Engineer: The target is a bacterial (2Fe-2S)-binding protein. Its sequence: MPLLDVEGFGTIDADDGTRLVNAVRATGADIGHRCGGQAKCTTCRVTFSEGEPGPMTRAEYDKLAQTNALGDYRLACQIRVDRPMTVTPLMLAEEMGWDNPGPEPAADVEPEAQWHEREALASEE
The starting binder: DSYLLRRLMEILEEEYEIVKKIKDKKKAREELEDIYNFIVKEYGRELSNKDFDKFEKLFDDIEKELQ

Modelled complex:
């Protein structure tokens, strides 16, 4: 079971392939997911100090490109925990003044659980 | 703006007019958030990235009015 460390919230053993946004929530962190995990927002922002995967879903890439955020952070709703990871959530509901972080994300990555090399995604822009 | 975005924004604004009459501001914000979350769950996938940004901004603006 890969170990997930969430800065400020502790460590959890995640089942292999667990959706990162849901594994972060399991530590008690109130990470944002205001679009419900569809990569239509960026409130599930994280940075990695360990274990950042290279590939992205099309939805993650397109949203980060649309907001000029490629290389700045990742969207936890578009990542599976499949290796040891250390992340910092950047938007927490309490700090943002939200009464809740958004609709609960599904257990599996949506809208499409397919990962591509960033160069391939960029060439299709 | 897309037709869907306009309809969803109208629905949210109409619900805001209802909940702002609730004296308990925390309860009013919670009810508005429940409506927002329902709309996002049912229709959010059908909005473009830019239209979702607009819908989220409307929600942020009216939620601040309830503080």
């Amino acid at each position: 079971m890969p170990l997930l460390d969430v800065e400020g919230f502790g460590t959890i053993d995640a089942d292999d392939g667990t959706r990162l946004v849901n594994a972060v929530r399991a530590t008690g962190a109130d990470i944002g997911h205001r679009c419900g995990g569809q990569a239509k927002c960026t409130t599930c922002r994280v940075t990695f100090s360990e274990g950042e995967p290279g590939p992205m879903t099309r939805a993650e890439y397109d949203k980060l490109a649309q907001t000029n955020a490629l290389g700045d952070y990742r969207l936890a709703c578009q990542i599976r925990v499949d290796r040891p990871m250390t992340v910092t959530p950047l938007m927490l509901a309490e700090e943002m003044g939200w009464d809740n972080p958004g609709p609960e994300p599904a257990a599996d990555v949506e809208p499409e659980a397919q990962w591509h090399e960033r160069e391939a995604l960029a060439s299709e822009e | 703006d897309s037709y869907l975005l306009r309809r969803l924004m109208e629905i949210l604004e109409e619900e805001y007019e209802i909940v702002k009459k609730i004296k308990d501001k925390k309860k009013a914000r919670e009810e508005l958030e429940d409506i927002y979350n329902f709309i996002v769950k049912e229709y959010g996938r059908e909005l473009s990235n830019k239209d979702f940004d607009k819908f989220e901004k409307l929600f942020d603006d009216i939620e601040k009015e309830l503080q």

Analyst: All the structures and outcomes here are computed, not measured: each effect on binding is inferred from how a structure prediction model rated the interface.

Engineer: Start with a double swap in the binder's third helix, K to R at position 50 and D to E at position 60. K50 only grazes the target's Q66, while D60 forms a salt bridge with the target's R34. What happens to binding?

Analyst: A decline is predicted, so the starting design remains the running best. The model finds no placement it trusts, leaving no new contacts to read. Both swaps keep their charge, so the changed side-chain size may be what hurts, but this step can't say at which position.

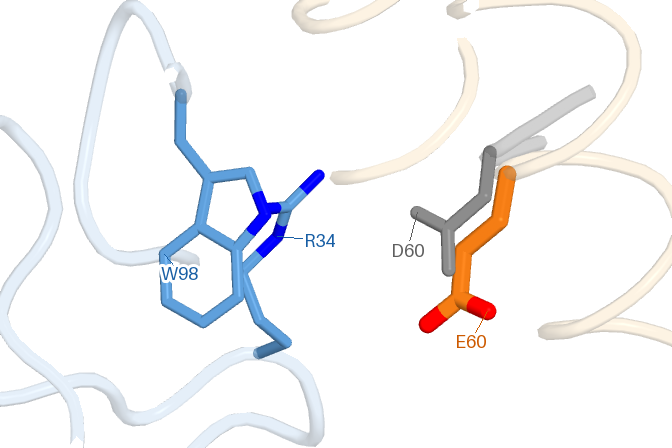
D to E at position 60 of the binder, near target residues R34 and W98; the old side chain is gray, the new one orange and the target's residues blue. The close-ups each come from a single predicted structure, whose polar contacts are dashed; only those that persist from model to model count as bonds in the text.

Engineer: Help me understand F to W at position 52, also in helix 3. F52 lies against the target's C35 and K40.

Analyst: Recognition suffers badly in the prediction, and the swap is dropped. Again there is no reliable pose. Tryptophan is still aromatic but larger than phenylalanine, so the likely trouble is room.

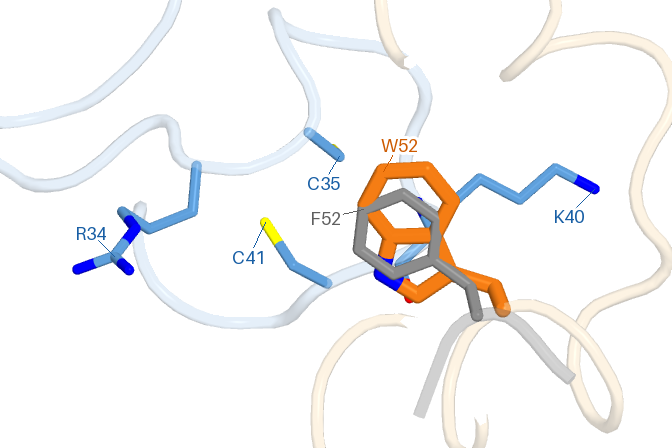
F to W at position 52 of the binder, with target residues R34, C35, K40 and C41.

Engineer: True or false: R to N at position 29 in helix 2, together with F to W at position 59 in helix 3, makes a weaker binder. R29 has a salt bridge with the target's D99, and F59 rests on R34.

Analyst: True, it is predicted to be weaker, and the running best stands. No new contacts can be read with confidence. Asparagine is neutral, so it can't replace the charge pairing with D99. That may contribute, but the larger ring at 59 came along with it and the two can't be separated.

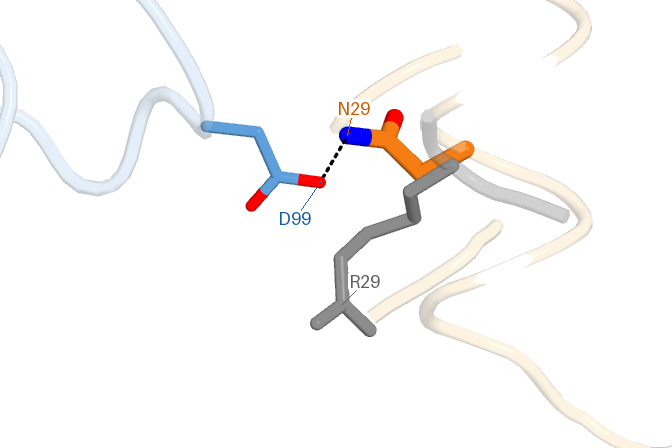
R to N at position 29 of the binder, with target residue D99.

Engineer: Now a single swap in helix 2, Y to F at position 36. Y36's side chain hydrogen-bonds to the backbone of the target's R34. What should I anticipate?

Analyst: An improvement, by the prediction, and F36 is carried forward into a new running best. F36 merely brushes R34. Elsewhere, R29 loses its salt bridge with D99, and the binder's E63 no longer sits near that same acidic residue. The contacts don't really explain the gain. One possibility is that a ring without a hydroxyl is easier to bury.

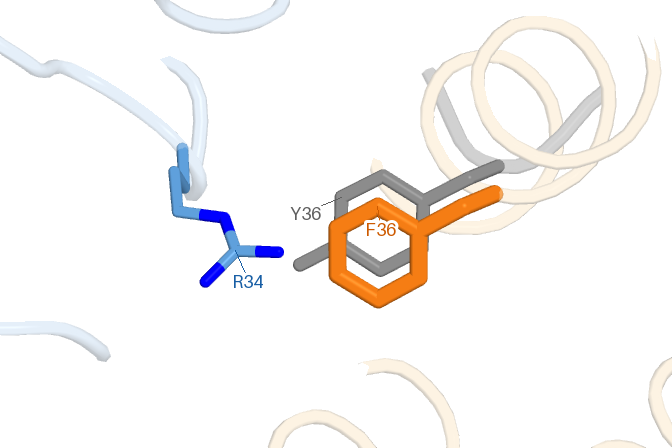
Y to F at position 36 of the binder, with target residue R34.

Engineer: From that design, take R to K at position 45 in helix 2 with E to M at position 56 in helix 3. R45 lightly touches the target's Q38 and K40; E56 has a salt bridge with R34. How does recognition respond?

Analyst: It is expected to suffer, so neither swap is kept. K45 rests on Q38 and gains a salt bridge with the target's E110, while M56 moves onto C41. Methionine has no charge to offer R34, which is a plausible cost, though the pair was tried only together.

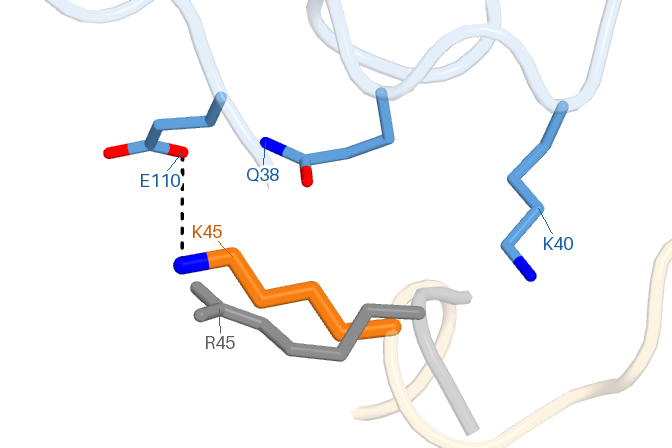
R to K at position 45 of the binder, with target residues Q38, K40 and E110.

Engineer: True or false: E to D at position 33 in helix 2, plus D to E at position 53 in helix 3, weakens the binder. E33 contacts D99 and N100, hydrogen-bonding to N100 and to the backbone of both, despite the like charge of D99. D53 has a salt bridge with the target's K63 and a hydrogen bond to Q66.

Analyst: True, and by a wide margin in the prediction. The running best is unchanged, and the pose is too uncertain to show replacement contacts. Charge is preserved at both positions, so side-chain length is the likely issue, at one or both.

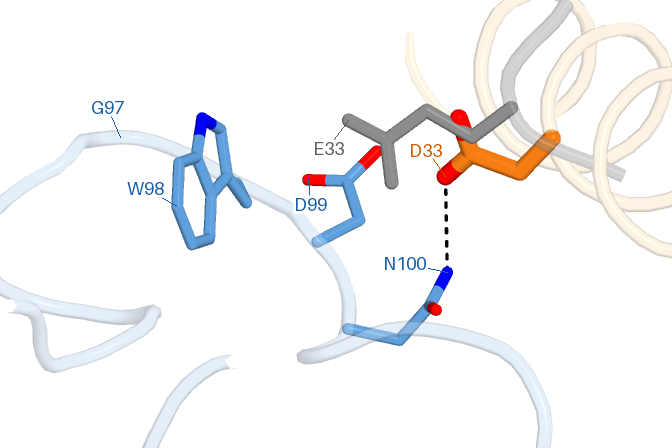
E to D at position 33 of the binder, with target residues G97, W98, D99 and N100.

Engineer: What about F back to Y at position 36, with K to R at position 41, both in helix 2? F36 just brushes R34, and K41 has only slight contact with the target's P103.

Analyst: A decline is predicted, and F36 and K41 stay. Y36 recovers its hydrogen bond to R34's backbone, and R29 its salt bridge with D99. E63 returns to D99's neighborhood as E30 leaves it. R41 touches P103 as lightly as K41 did. The result agrees with the earlier preference for phenylalanine at 36, though R41 could share the blame.

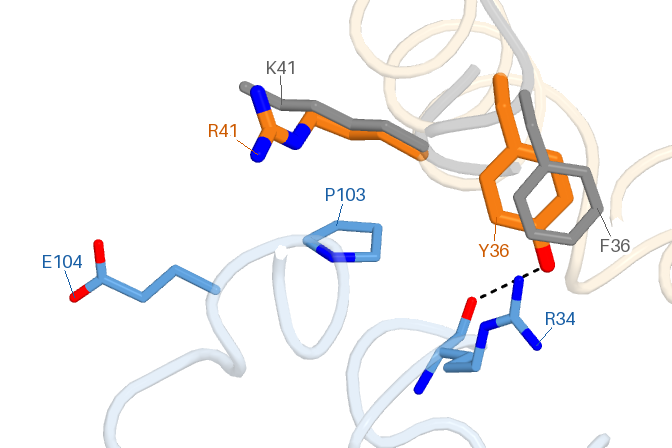
F to Y at position 36 and K to R at position 41 of the binder, with target residues R34, P103 and E104.

Engineer: Help me with two helix 3 swaps, D to N at position 53 and E to D at position 56. D53 holds K63 and Q66; E56 pairs with R34.

Analyst: Recognition is predicted to suffer heavily, and both swaps are discarded. No dependable pose emerges. N53 gives up the negative charge facing K63, while D56 keeps its charge on a shorter side chain. The lost charge is a reasonable suspect, but not an isolated one.

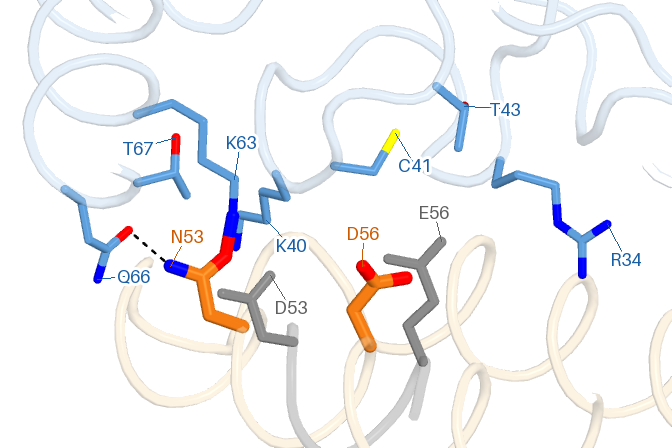
D to N at position 53 and E to D at position 56 of the binder, with target residues R34, K40, C41, T43, K63, Q66 and T67.

Engineer: True or false: E to M at position 33 in helix 2, with E to G at position 63 in helix 3, makes a weaker binder. E33 has its hydrogen bonds around D99 and N100, and E63 lightly touches R34 and W98.

Analyst: False; it is predicted to become stronger, and both swaps enter the running best. M33 rests on N100, and G63 has no steady contact. Removing E33's negative charge from beside D99 probably eases repulsion, although the share owed to G63 is unknown.

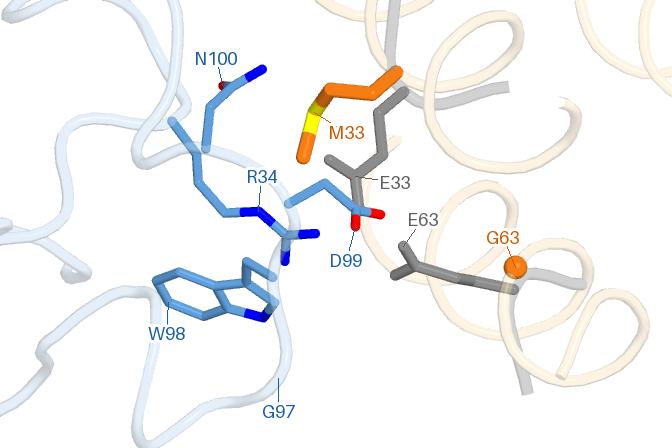
E to M at position 33 and E to G at position 63 of the binder, with target residues R34, G97, W98, D99 and N100.

Engineer: Next, D to Y at position 53 alone. D53 still has its salt bridge with K63 and hydrogen bond to Q66. What outcome would you expect?

Analyst: A steep decline in predicted binding, so D53 stays. The modelled pose isn't trustworthy enough to list new contacts. With nothing else changed, the loss belongs to this position: tyrosine is bulkier and can't supply the negative charge that pairs with K63.

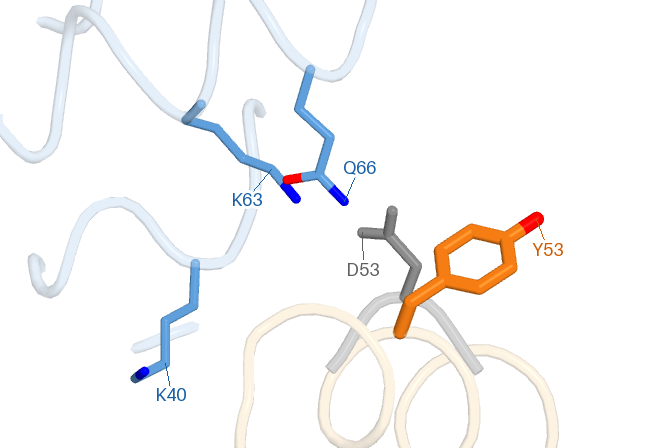
D to Y at position 53 of the binder, with target residues K40, K63 and Q66.

Engineer: How would M to Y at position 33 affect recognition? M33 currently touches only N100.

Analyst: Recognition improves greatly in the prediction, and Y33 is carried forward. Y33 lies against W98, D99 and N100, and its side chain hydrogen-bonds to D99's backbone. R29's side chain also gains a hydrogen bond to the backbone of G97. Tyrosine likely suits this loop because it combines a broad aromatic face with a polar hydroxyl and brings no charge near D99.

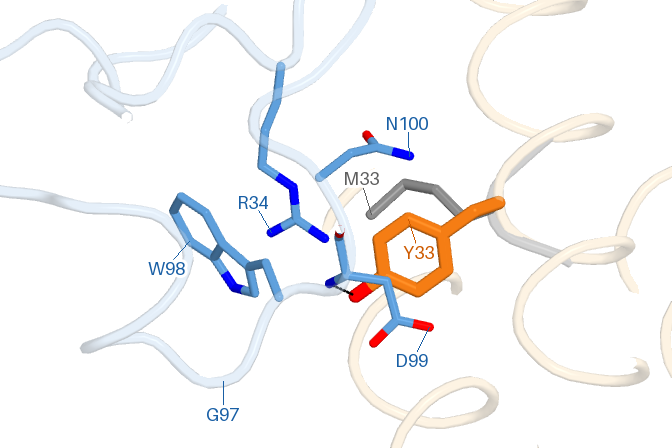
M to Y at position 33 of the binder, with target residues R34, G97, W98, D99 and N100.

Engineer: True or false: Y to L at position 33 with E to R at position 56 weakens the new running best. Y33 has the contacts you just described, and E56 both touches R34 and forms a salt bridge with it.

Analyst: True, it is predicted to be far weaker, and neither swap is kept. There is no confident pose to interpret. L33 lacks the ring and hydroxyl, and R56 would set a positive charge against R34. Either could do harm; the step doesn't divide the loss.

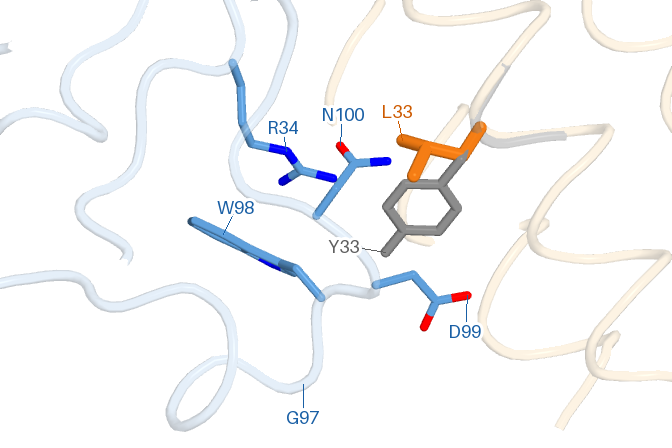
Y to L at position 33 of the binder, the variant laid onto the earlier design's pose, with target residues R34, G97, W98, D99 and N100.

Engineer: Consider N to A at position 49, at the start of helix 3. N49's backbone hydrogen-bonds to K63, and the residue also rests on K63 and Q66.

Analyst: A decline is predicted, so N49 remains. A49 contacts K40 instead. The backbones of G44 and R45 gain hydrogen bonds to K40, and R45 a salt bridge with E110. But Y33 loses its hydrogen bond to D99's backbone and its contact with N100, and E56 no longer rests on R34. Alanine's small side chain probably anchors this end less well, at the expense of better contacts elsewhere.

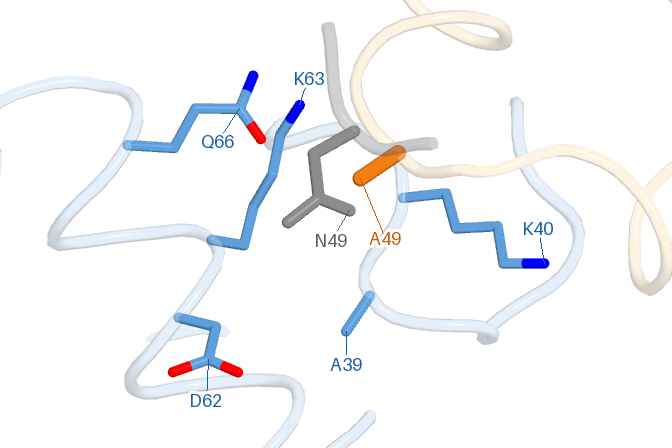
N to A at position 49 of the binder, with target residues A39, K40, D62, K63 and Q66.

Engineer: And K to S at position 50, next door? K50 lies against Q66.

Analyst: Recognition looks essentially the same in the prediction. With no gain, K50 is retained. S50 has only a faint contact with Q66, which suggests that the lysine's longer, charged side chain contributes little here.

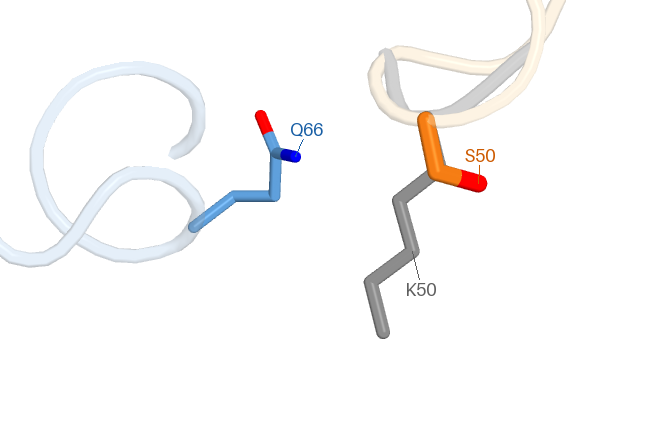
K to S at position 50 of the binder, with target residue Q66.

Engineer: True or false: F to L at position 52 makes a weaker binder. F52 now touches C35, K40 and C41.

Analyst: True, it is predicted to be much weaker, and F52 stays. The pose is unreliable. Leucine is greasy but has no aromatic ring. Since the larger tryptophan also failed in the predictions, this spot seems to want a ring of phenylalanine's size.

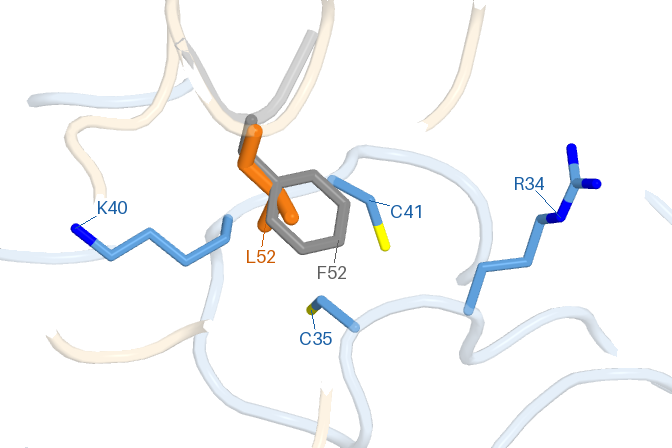
F to L at position 52 of the binder, the variant laid onto the earlier design's pose, with target residues R34, C35, K40 and C41.

Engineer: What would you anticipate from E to W at position 56 alone? E56 touches R34 and holds it in a salt bridge.

Analyst: A large decline in predicted binding, and E56 is kept. W56 reaches R34, C41, T43 and W98; F36 rests on R34, and N37 hydrogen-bonds to it. Yet D60 loses its salt bridge with R34, and N49 loses its backbone hydrogen bond to K63 and its contact with Q66. The extra contact apparently doesn't repay the lost charge pairing with R34.

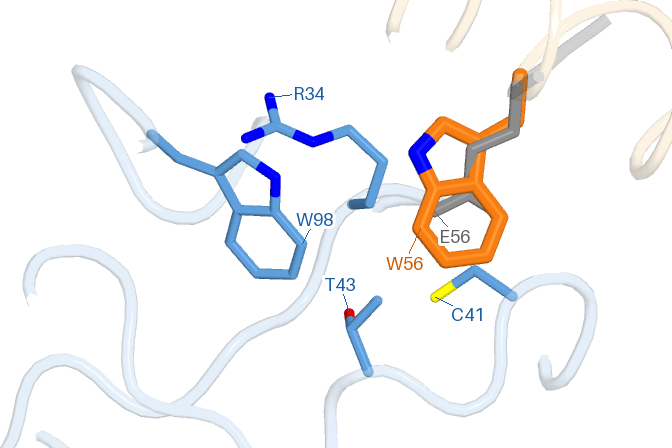
E to W at position 56 of the binder, with target residues R34, C41, T43 and W98.

Engineer: Then Y to A at position 33 with N to Y at position 37, both in helix 2. Y33 covers W98, D99 and N100; N37 hydrogen-bonds to N100 and touches G102 and P103.

Analyst: Recognition is predicted to suffer severely, and the running best holds. A33 scarcely meets N100, while Y37 touches N100, G102 and P103. R29 loses its hydrogen bond to G97's backbone, V40 its contact with P103, and N49 its backbone hydrogen bond to K63. Losing the ring at 33 is a likely cause, but Y37 may contribute.

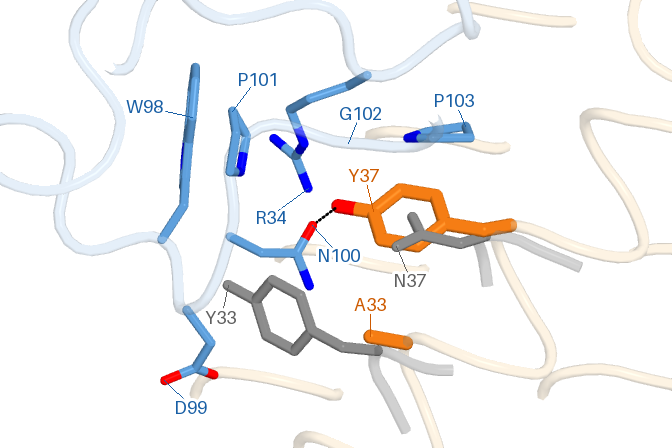
Y to A at position 33 and N to Y at position 37 of the binder, with target residues R34, W98, D99, N100, P101, G102 and P103.

Engineer: So which design comes out on top?

Analyst: The one with Y33, F36 and G63, predicted to bind far better than the start. Whether it really binds is unknown.
The final binder: DSYLLRRLMEILEEEYEIVKKIKDKKKAREELYDIFNFIVKEYGRELSNKDFDKFEKLFDDIGKELQ

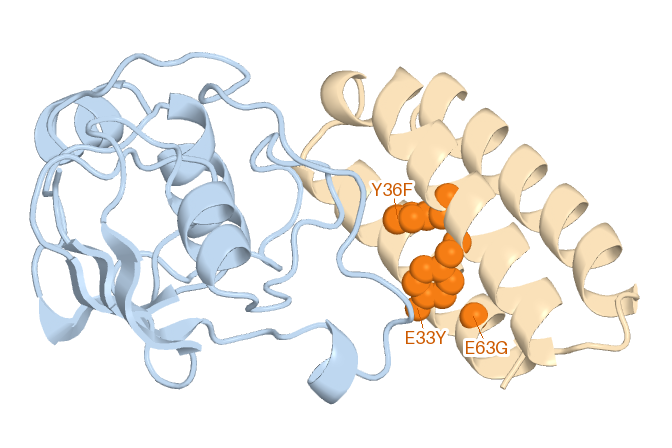
The whole final complex, target in pale blue and binder in pale orange, with the side chains that differ from the start as orange spheres.

Engineer: What does this target want from a binder?

Analyst: The predictions favor two helices with different jobs. On helix 2, position 33 faces the loop at W98, D99 and N100 and favors tyrosine. Methionine there is weaker, and the variants with glutamate, aspartate, leucine or alanine also fare worse, though those comparisons include a second swap. Position 36 favors phenylalanine over tyrosine. R29 pairs with D99, and its replacement was tried only alongside another swap.

On helix 3, position 52 needs phenylalanine against C35, K40 and C41; both leucine and tryptophan are predicted to be much worse. Position 53 favors aspartate, facing K63 and Q66, and position 56 favors glutamate, facing R34. Tyrosine at 53 and tryptophan at 56 each fail alone, while the evidence on closer substitutes comes from paired swaps. D60 also pairs with R34, but its one test was paired too. N49 is worth keeping, and position 50 tolerates serine.

What to avoid, then, is negative charge at 33 beside D99, loss of negative charge opposite K63 or R34, and any trade of a well-placed side chain for sheer bulk. More contacts don't guarantee stronger predicted binding.